Client: Which surface of the target does the binder cover?

Consultant: The target is fungal small nuclear ribonucleoprotein E. The three-helix minibinder covers a largely hydrophobic surface formed by a helix and neighbouring strands, with acidic residues along one edge. All structures and binding effects here are computed, not measured.

Client: The target sequence is: MTGRGGGGGGGRRVLLPPINMIFKLLQTNSTVSIWLYEQIAIRIEGKIRGFDEFMNLVIDDAIEVGQVTKTNETETRRPLGRILLKGDNVSLIQSLSG

The starting binder is: SIERYLEELQPIIVELFERVAKVKTYKDAFKVMRRFAERFRKELRKRGASKEEIREVIGLILGFALIYKIQLQ

In silico complex, binder last:
């Protein structure tokens, strides 16, 4: 019996199965800053948990961050807990702990 | 189980990730995600998934697709 299909090369070619990919994404899920269309006075910081049944983005440990303005020299922070954001309102998402 | 559904849907999940990676804006990414959500719902119904399982699997897949896109920038 010489056959065997063997094996394989342990190269980086092999894609992770979906379950392993999900665990990897969870391990690297860091705090993000979320920029909003039509609302530049604030940003949302928090952790992306997923989407609900209405296609809202679920954010945990959310903080409302008020941006520095001409009349306000320091940013403000207000804890929000878990929130839902409509995707249409999101203009940009940045990883903060890069 | 959720794990079995994720495994069975792997080809479609890969397609979603590829499409999300190609679009430039988050607005377009959410558009792609909405289209795939309907595909996932249909496939999960065929496989007998409960309403709760469908909600959970789709939400998880879309969330990870978004995280994947964020990590590419």
């Amino acid at each position: 019996m010489t056959g065997r299909g063997g094996g394989g090369g342990g190269g980086r070619r092999v894609l992770l199965p979906p379950i392993n990919m999900i665990f990897k994404l969870l391990q690297t899920n860091s705090t993000v800053s979320i920029w909003l269309y039509e609302q530049i006075a604030i940003r949302i910081e928090g952790k992306i948990r997923g989407f609900d049944e209405f296609m809202n983005l679920v954010i945990d440990d959310a903080i409302e961050v008020g941006q520095v303005t001409k009349t306000n020299e320091t940013e403000t922070r207000r804890p929000l807990g878990r929130i839902l954001l409509k995707g249409d309102n999101v203009s940009l998402i940045q990883s903060l702990s890069g | 189980s959720i794990e079995r559904y994720l495994e069975e849907l792997q080809p479609i999940i890969v397609e979603l990730f590829e499409r999300v990676a190609k679009v430039k804006t988050y607005k377009d990414a959410f558009k792609v995600m909405r289209r795939f959500a309907e595909r996932f719902r249909k496939e999960l119904r065929k496989r007998g998934a409960s309403k709760e399982e469908i909600r959970e699997v789709i939400g998880l897949i879309l969330g990870f697709a978004l995280i994947y896109k964020i990590q590419l920038q």

Each trial is compared with the parent, the best design so far. What do Tyr26→Trp in binder helix 2 and Gln71→Asp in helix 3 do together?

Consultant: The predicted effect is negative. In the parent, Tyr26 lies against target Leu92 and Ile93 and hydrogen-bonds to the Ile93 backbone, while Gln71 hydrogen-bonds to target Thr28. The variant cannot be placed reliably, so its contacts are unknown and neither substitution can be singled out.

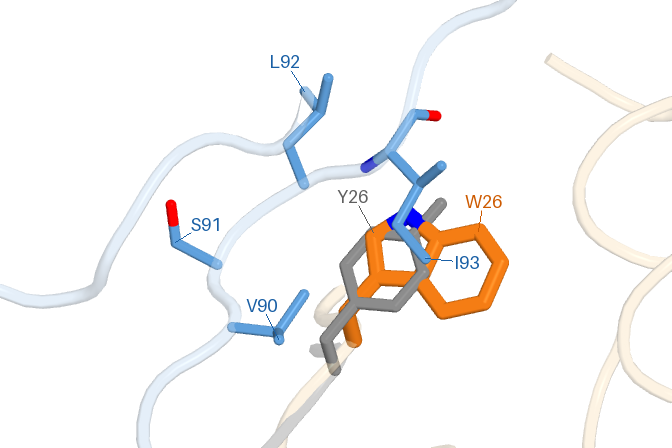
Tyr26→Trp near target Leu92 and Ile93, with the old side chain gray, the new one orange and target residues blue. Throughout, dashed lines are the polar contacts of just the one model drawn; the text counts only contacts that most of the models share.

Client: And Ile67→Arg, in helix 3?

Consultant: It is predicted to be strongly advantageous, and becomes the parent. Isoleucine rests on target Leu25 and Asn29. Arginine keeps those contacts, reaches Ile48 and hydrogen-bonds to the backbone of Leu25 and Thr28. It probably suits the end of the target helix because its long stem packs while its tip donates to exposed carbonyls.

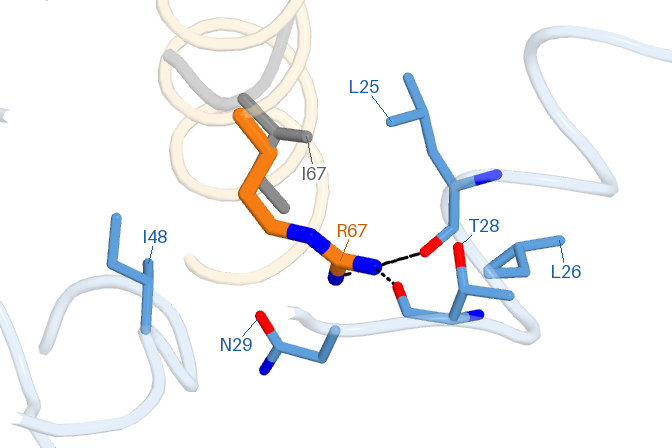
Ile67→Arg among target Leu25, Thr28, Asn29 and Ile48.

Client: What about Gln10→Trp in helix 1 with Gly63→Phe in helix 3?

Consultant: The pair is predicted to be tolerated, with no real gain, so the parent stays. Trp10 extends glutamine's contact with target Ile19 to Arg13 and Ile22. Phe63 settles against target Ile48 and Phe51, where glycine only grazes the surface. Other contacts shift, perhaps offsetting the added packing.

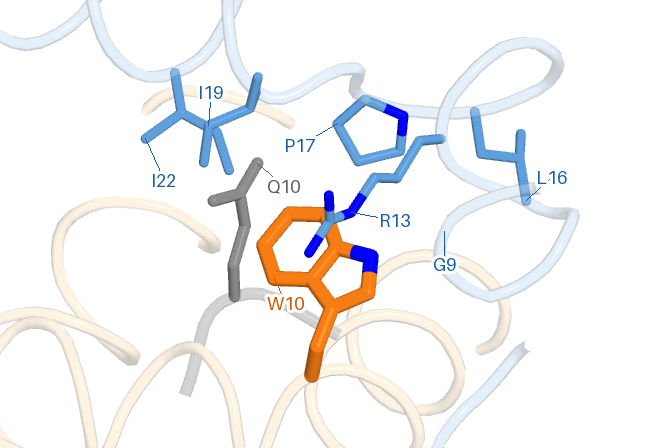
Gln10→Trp near target Arg13, Ile19 and Ile22.

Client: What does Gln10→Trp do alone?

Consultant: Its predicted effect is negative. The ring adds target Ile22 to the existing Ile19 contact, while binder Val14 loses target Leu16. More hydrophobic contact here is apparently not enough by itself.

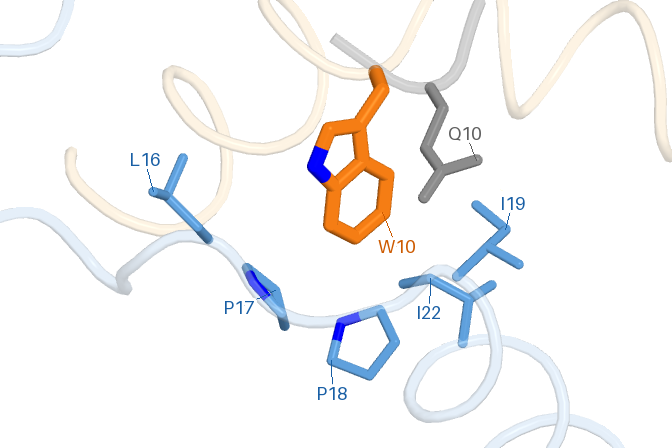
Gln10→Trp beside target Ile19 and Ile22.

Client: And Gln10→Trp with Phe64→Ala, in helix 3?

Consultant: The predicted effect is positive, and both pass into the parent. Trp10 now sits on target Pro18 and Ile22. Ala64 retains phenylalanine's contacts with target Leu25 and Leu26 and adds Ile22. Since tryptophan alone fares worse, alanine makes the difference in this pairing, possibly by leaving room for closer packing around Ile22.

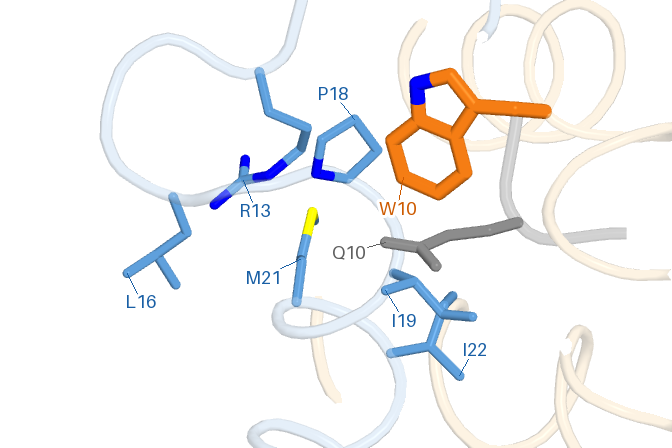
Gln10→Trp near target Pro18 and Ile22.

Client: How does Leu62→Phe, in helix 3, fare?

Consultant: It is predicted to be damaging. Both side chains touch target Phe51 and Met55, so the ring finds no new partner. Binder Arg34 even gains a salt bridge to target Asp88, and the contacts leave the decline unexplained.

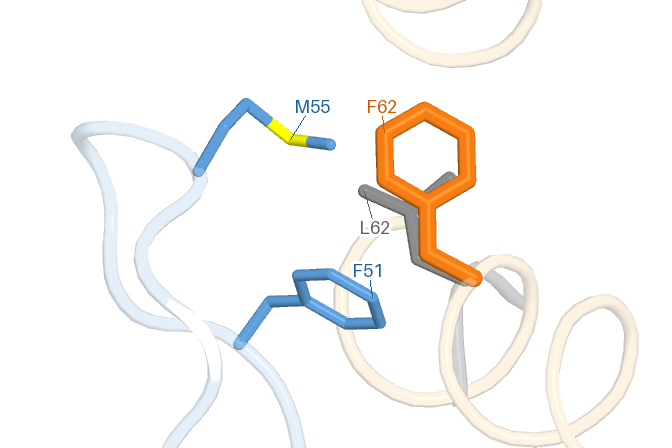
Leu62→Phe beside target Phe51 and Met55.

Client: What about Gly63→Phe alone?

Consultant: The predicted effect is neutral, and the parent stays. Glycine hardly reaches the target, whereas the ring covers Leu26, Ile48, Arg49 and Gly50. However, binder Arg67 loses its hydrogen bond to target Leu25, which may cancel the benefit.

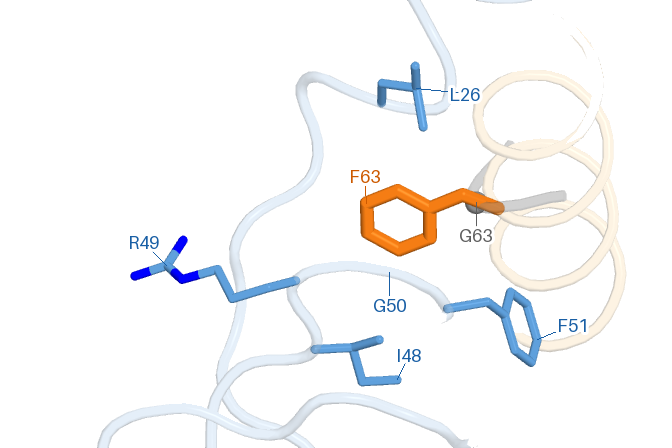
Gly63→Phe against target Leu26, Ile48, Arg49 and Gly50.

Client: And Phe30→Leu, in helix 2?

Consultant: This is predicted to be severely damaging. Phenylalanine spans target Phe51, Gly87 and Val90, and leucine falls short of Val90. Binder Arg67 and Gln73 also lose hydrogen bonds to the target backbone. The smaller side chain probably underfills this hydrophobic patch and unsettles the wider interface.

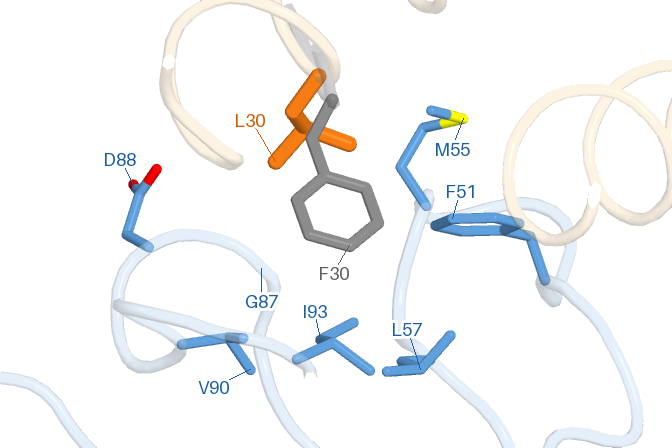
Phe30→Leu near target Phe51, Gly87 and Val90.

Client: What happens with Glu3→Tyr, early in helix 1?

Consultant: It is predicted to be tolerated, without displacing the parent. Glutamate touches target Ile19 and Phe23, and tyrosine only Phe23. Binder Trp10 picks up Ile19, so the contacts seem merely redistributed.

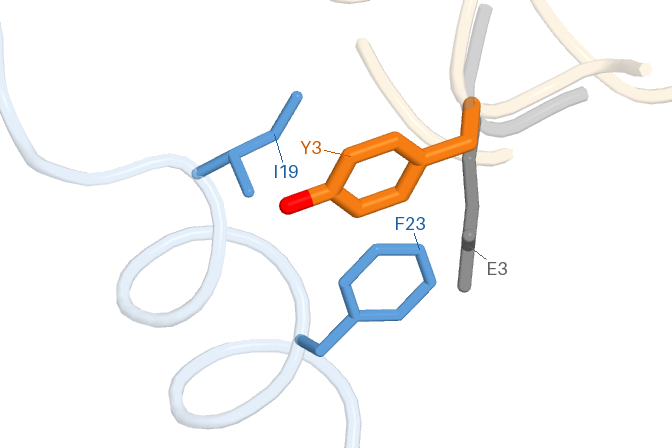
Glu3→Tyr near target Ile19 and Phe23.

Client: And Trp10→Asp with Arg67→Phe?

Consultant: The predicted effect is strongly negative. Asp10 gives up tryptophan's packing on target Pro18 and Ile22 and leaves a charge by a nonpolar surface. Phe67 touches target Leu25 and Ile48 but cannot make arginine's hydrogen bonds to the backbone of Leu25, Thr28 and Ile48. Either loss could matter.

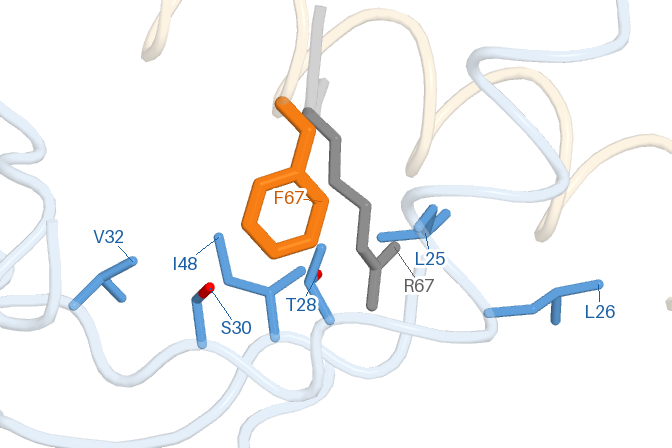
Arg67→Phe near target Leu25, Thr28 and Ile48.

Client: What about Leu60→Met and Ala64→Lys, both in helix 3?

Consultant: Together they are predicted to be damaging. Residue 60 shifts from target Leu26 to Phe23. Lys64 hydrogen-bonds to the backbone of Phe23 and Leu26 but gives up alanine's contacts with Ile22 and Leu25. Helix 1 loses contacts too, so the new bonds may not repay the disturbed packing.

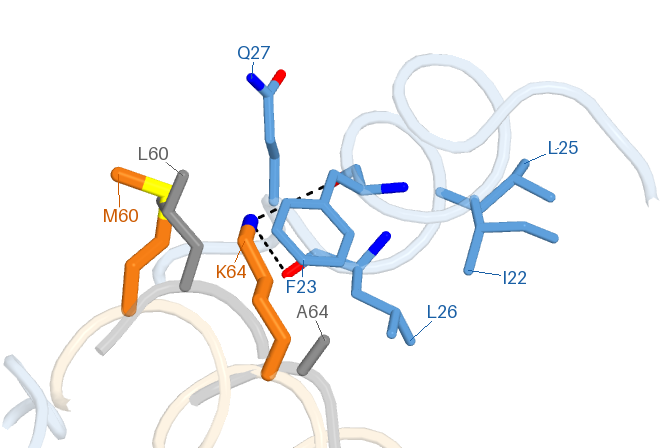
Ala64→Lys and Leu60→Met near target Ile22, Phe23, Leu25 and Leu26.

Client: How does Tyr26→Met do?

Consultant: The predicted effect is negative. Methionine reaches target Val90 and Ile93 but loses Leu92 and the hydrogen bond to the Ile93 backbone, which binder Gln73 also lets go. This strand seems to favor tyrosine's combination of ring and hydroxyl.

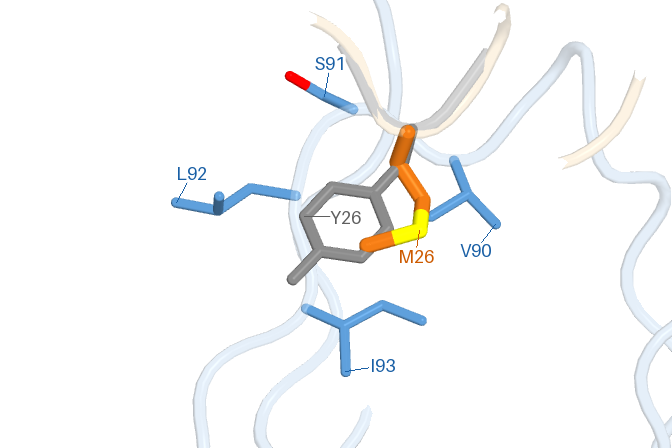
Tyr26→Met beside target Val90, Leu92 and Ile93.

Client: And Phe17→Ile, in helix 1?

Consultant: It is predicted to be very damaging. Phenylalanine lies across target Met21, Ile22 and Leu25, while isoleucine only brushes Met21 and Ile22. The shorter, branched side chain is still hydrophobic, so the likely problem is reach.

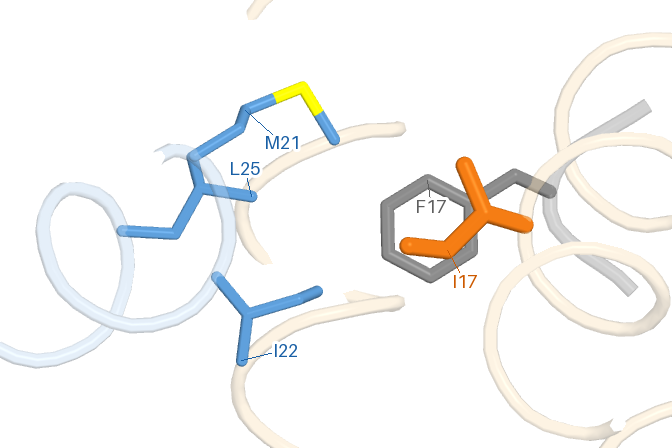
Phe17→Ile facing target Met21, Ile22 and Leu25.

Client: What about Ala37→Arg in helix 2 with Gly63→Phe?

Consultant: The combination is predicted to be advantageous, and both join the parent. Alanine scarcely meets target Met55, whereas Arg37 lies along target Glu53 and hydrogen-bonds to its backbone. Phe63 covers target Leu26 and the strand from Ile48 to Phe51, and binder Arg34 gains a salt bridge to Asp88. Phe63 alone is neutral on the same parent, which points to Arg37, by itself or with the ring. A positive charge plausibly suits this acidic edge.

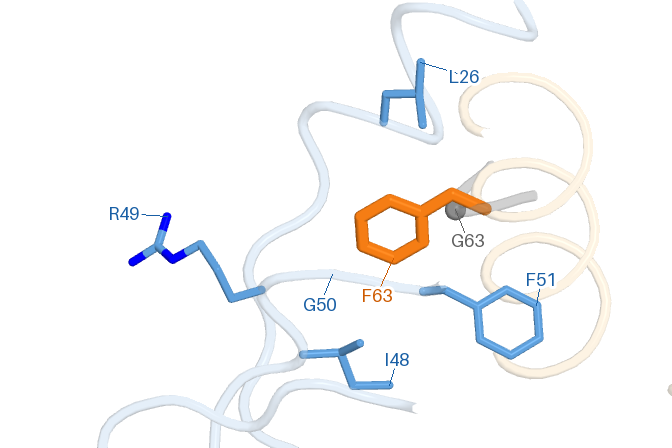
Gly63→Phe against target Leu26 and Ile48 through Phe51.

Client: And Leu6→Met in helix 1 with Phe30→Tyr?

Consultant: The predicted effect is negative. Met6 adds target Ile22 to leucine's contact with Ile19. Tyr30 keeps target Met55 and Gly87 but trades Phe51 for Asp88. Its hydroxyl may draw the ring off the hydrophobic patch, though methionine could share the responsibility.

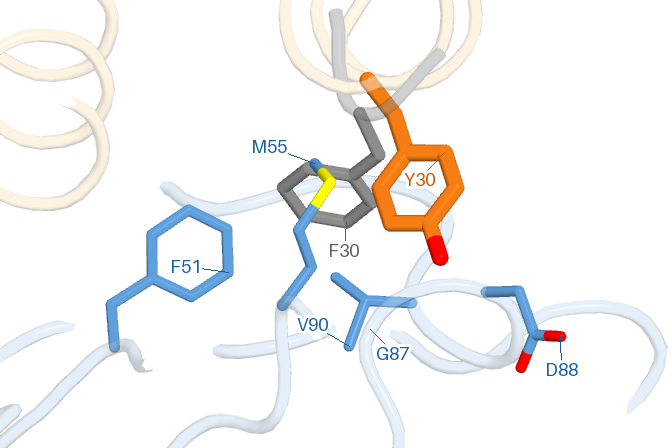
Phe30→Tyr among target Phe51, Met55, Gly87 and Asp88.

Client: How about Trp10→Glu with Arg67→Ile?

Consultant: That pair is predicted to be damaging. Glu10 keeps target Pro18 but loses Ile22. Ile67 rests on target Leu25 and Leu26 without arginine's backbone hydrogen bonds. This fits the earlier gain from Arg67, although the two effects cannot be separated.

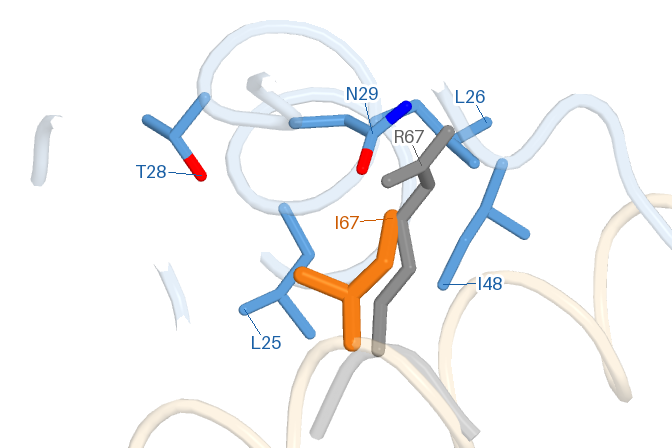
Arg67→Ile near target Leu25, Leu26, Thr28 and Ile48.

Client: What does Leu62→Phe do on the current parent?

Consultant: Here it is predicted to be tolerated, with no clear gain, so leucine stays. The ring keeps leucine's contacts with target Phe51 and Glu53 and adds Met55. Its earlier cost apparently depends on the surrounding residues.

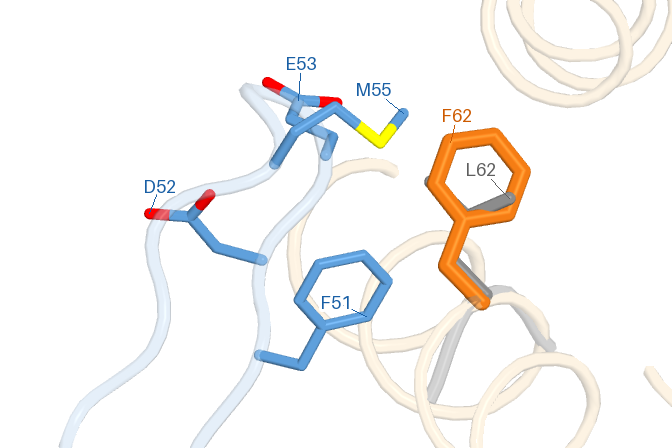
Leu62→Phe beside target Phe51, Glu53 and Met55.

Client: And Met33→Tyr in helix 2 with Arg67→Val?

Consultant: The predicted effect is negative. Tyr33 touches target Phe51 and Met55, just as methionine does. Val67 contacts target Leu25 and Leu26 but forms no backbone hydrogen bonds. Their loss is a plausible cause, though tyrosine is not tested alone.

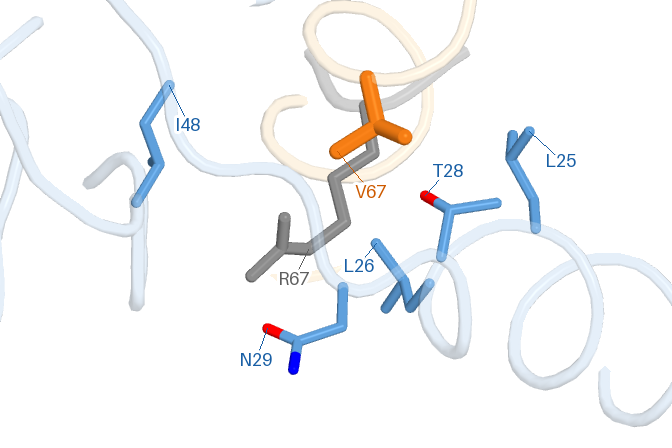
Arg67→Val near target Leu25, Leu26, Thr28 and Ile48.

Client: Which design is best overall?

Consultant: The one carrying Gln10→Trp, Ala37→Arg, Gly63→Phe, Phe64→Ala and Ile67→Arg. It is predicted to bind far better than the start, with a confidently modelled interface.

Its sequence is: SIERYLEELWPIIVELFERVAKVKTYKDAFKVMRRFRERFRKELRKRGASKEEIREVIGLILFAALRYKIQLQ

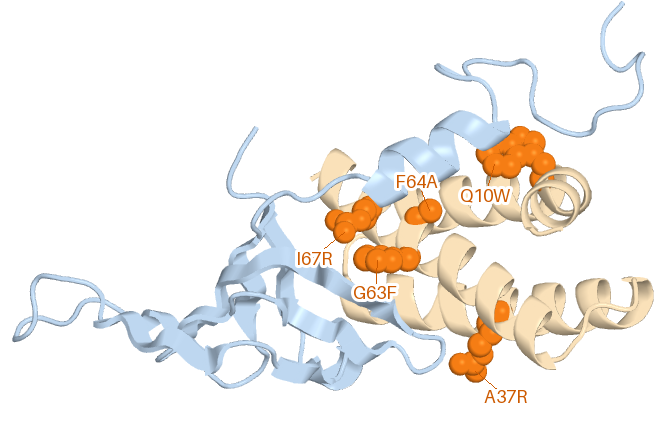
The final complex, with the target pale blue, the binder pale orange and side chains that differ from the start as orange spheres.

Client: So what does this target want from a binder?

Consultant: The predictions favor arginine at binder position 67, bonding to the target backbone around Leu25, Thr28 and Ile48. They also favor aromatic anchors: Phe17 on the target helix, Phe30 against Phe51, and Tyr26 packing and hydrogen-bonding at Ile93.

Other gains come in pairs. A small Ala64 goes with Trp10 around target Ile22, and Arg37 at the acidic edge goes with Phe63 over the strand.

The predictions argue against replacing those aromatic anchors with aliphatic side chains, or Arg67 with a nonpolar one. Acids at 10, tyrosine at 30 and lysine at 64 look unfavorable too, though each appears only alongside another substitution. Extra bulk alone at 3, 10, 62 or 63 brings no predicted gain.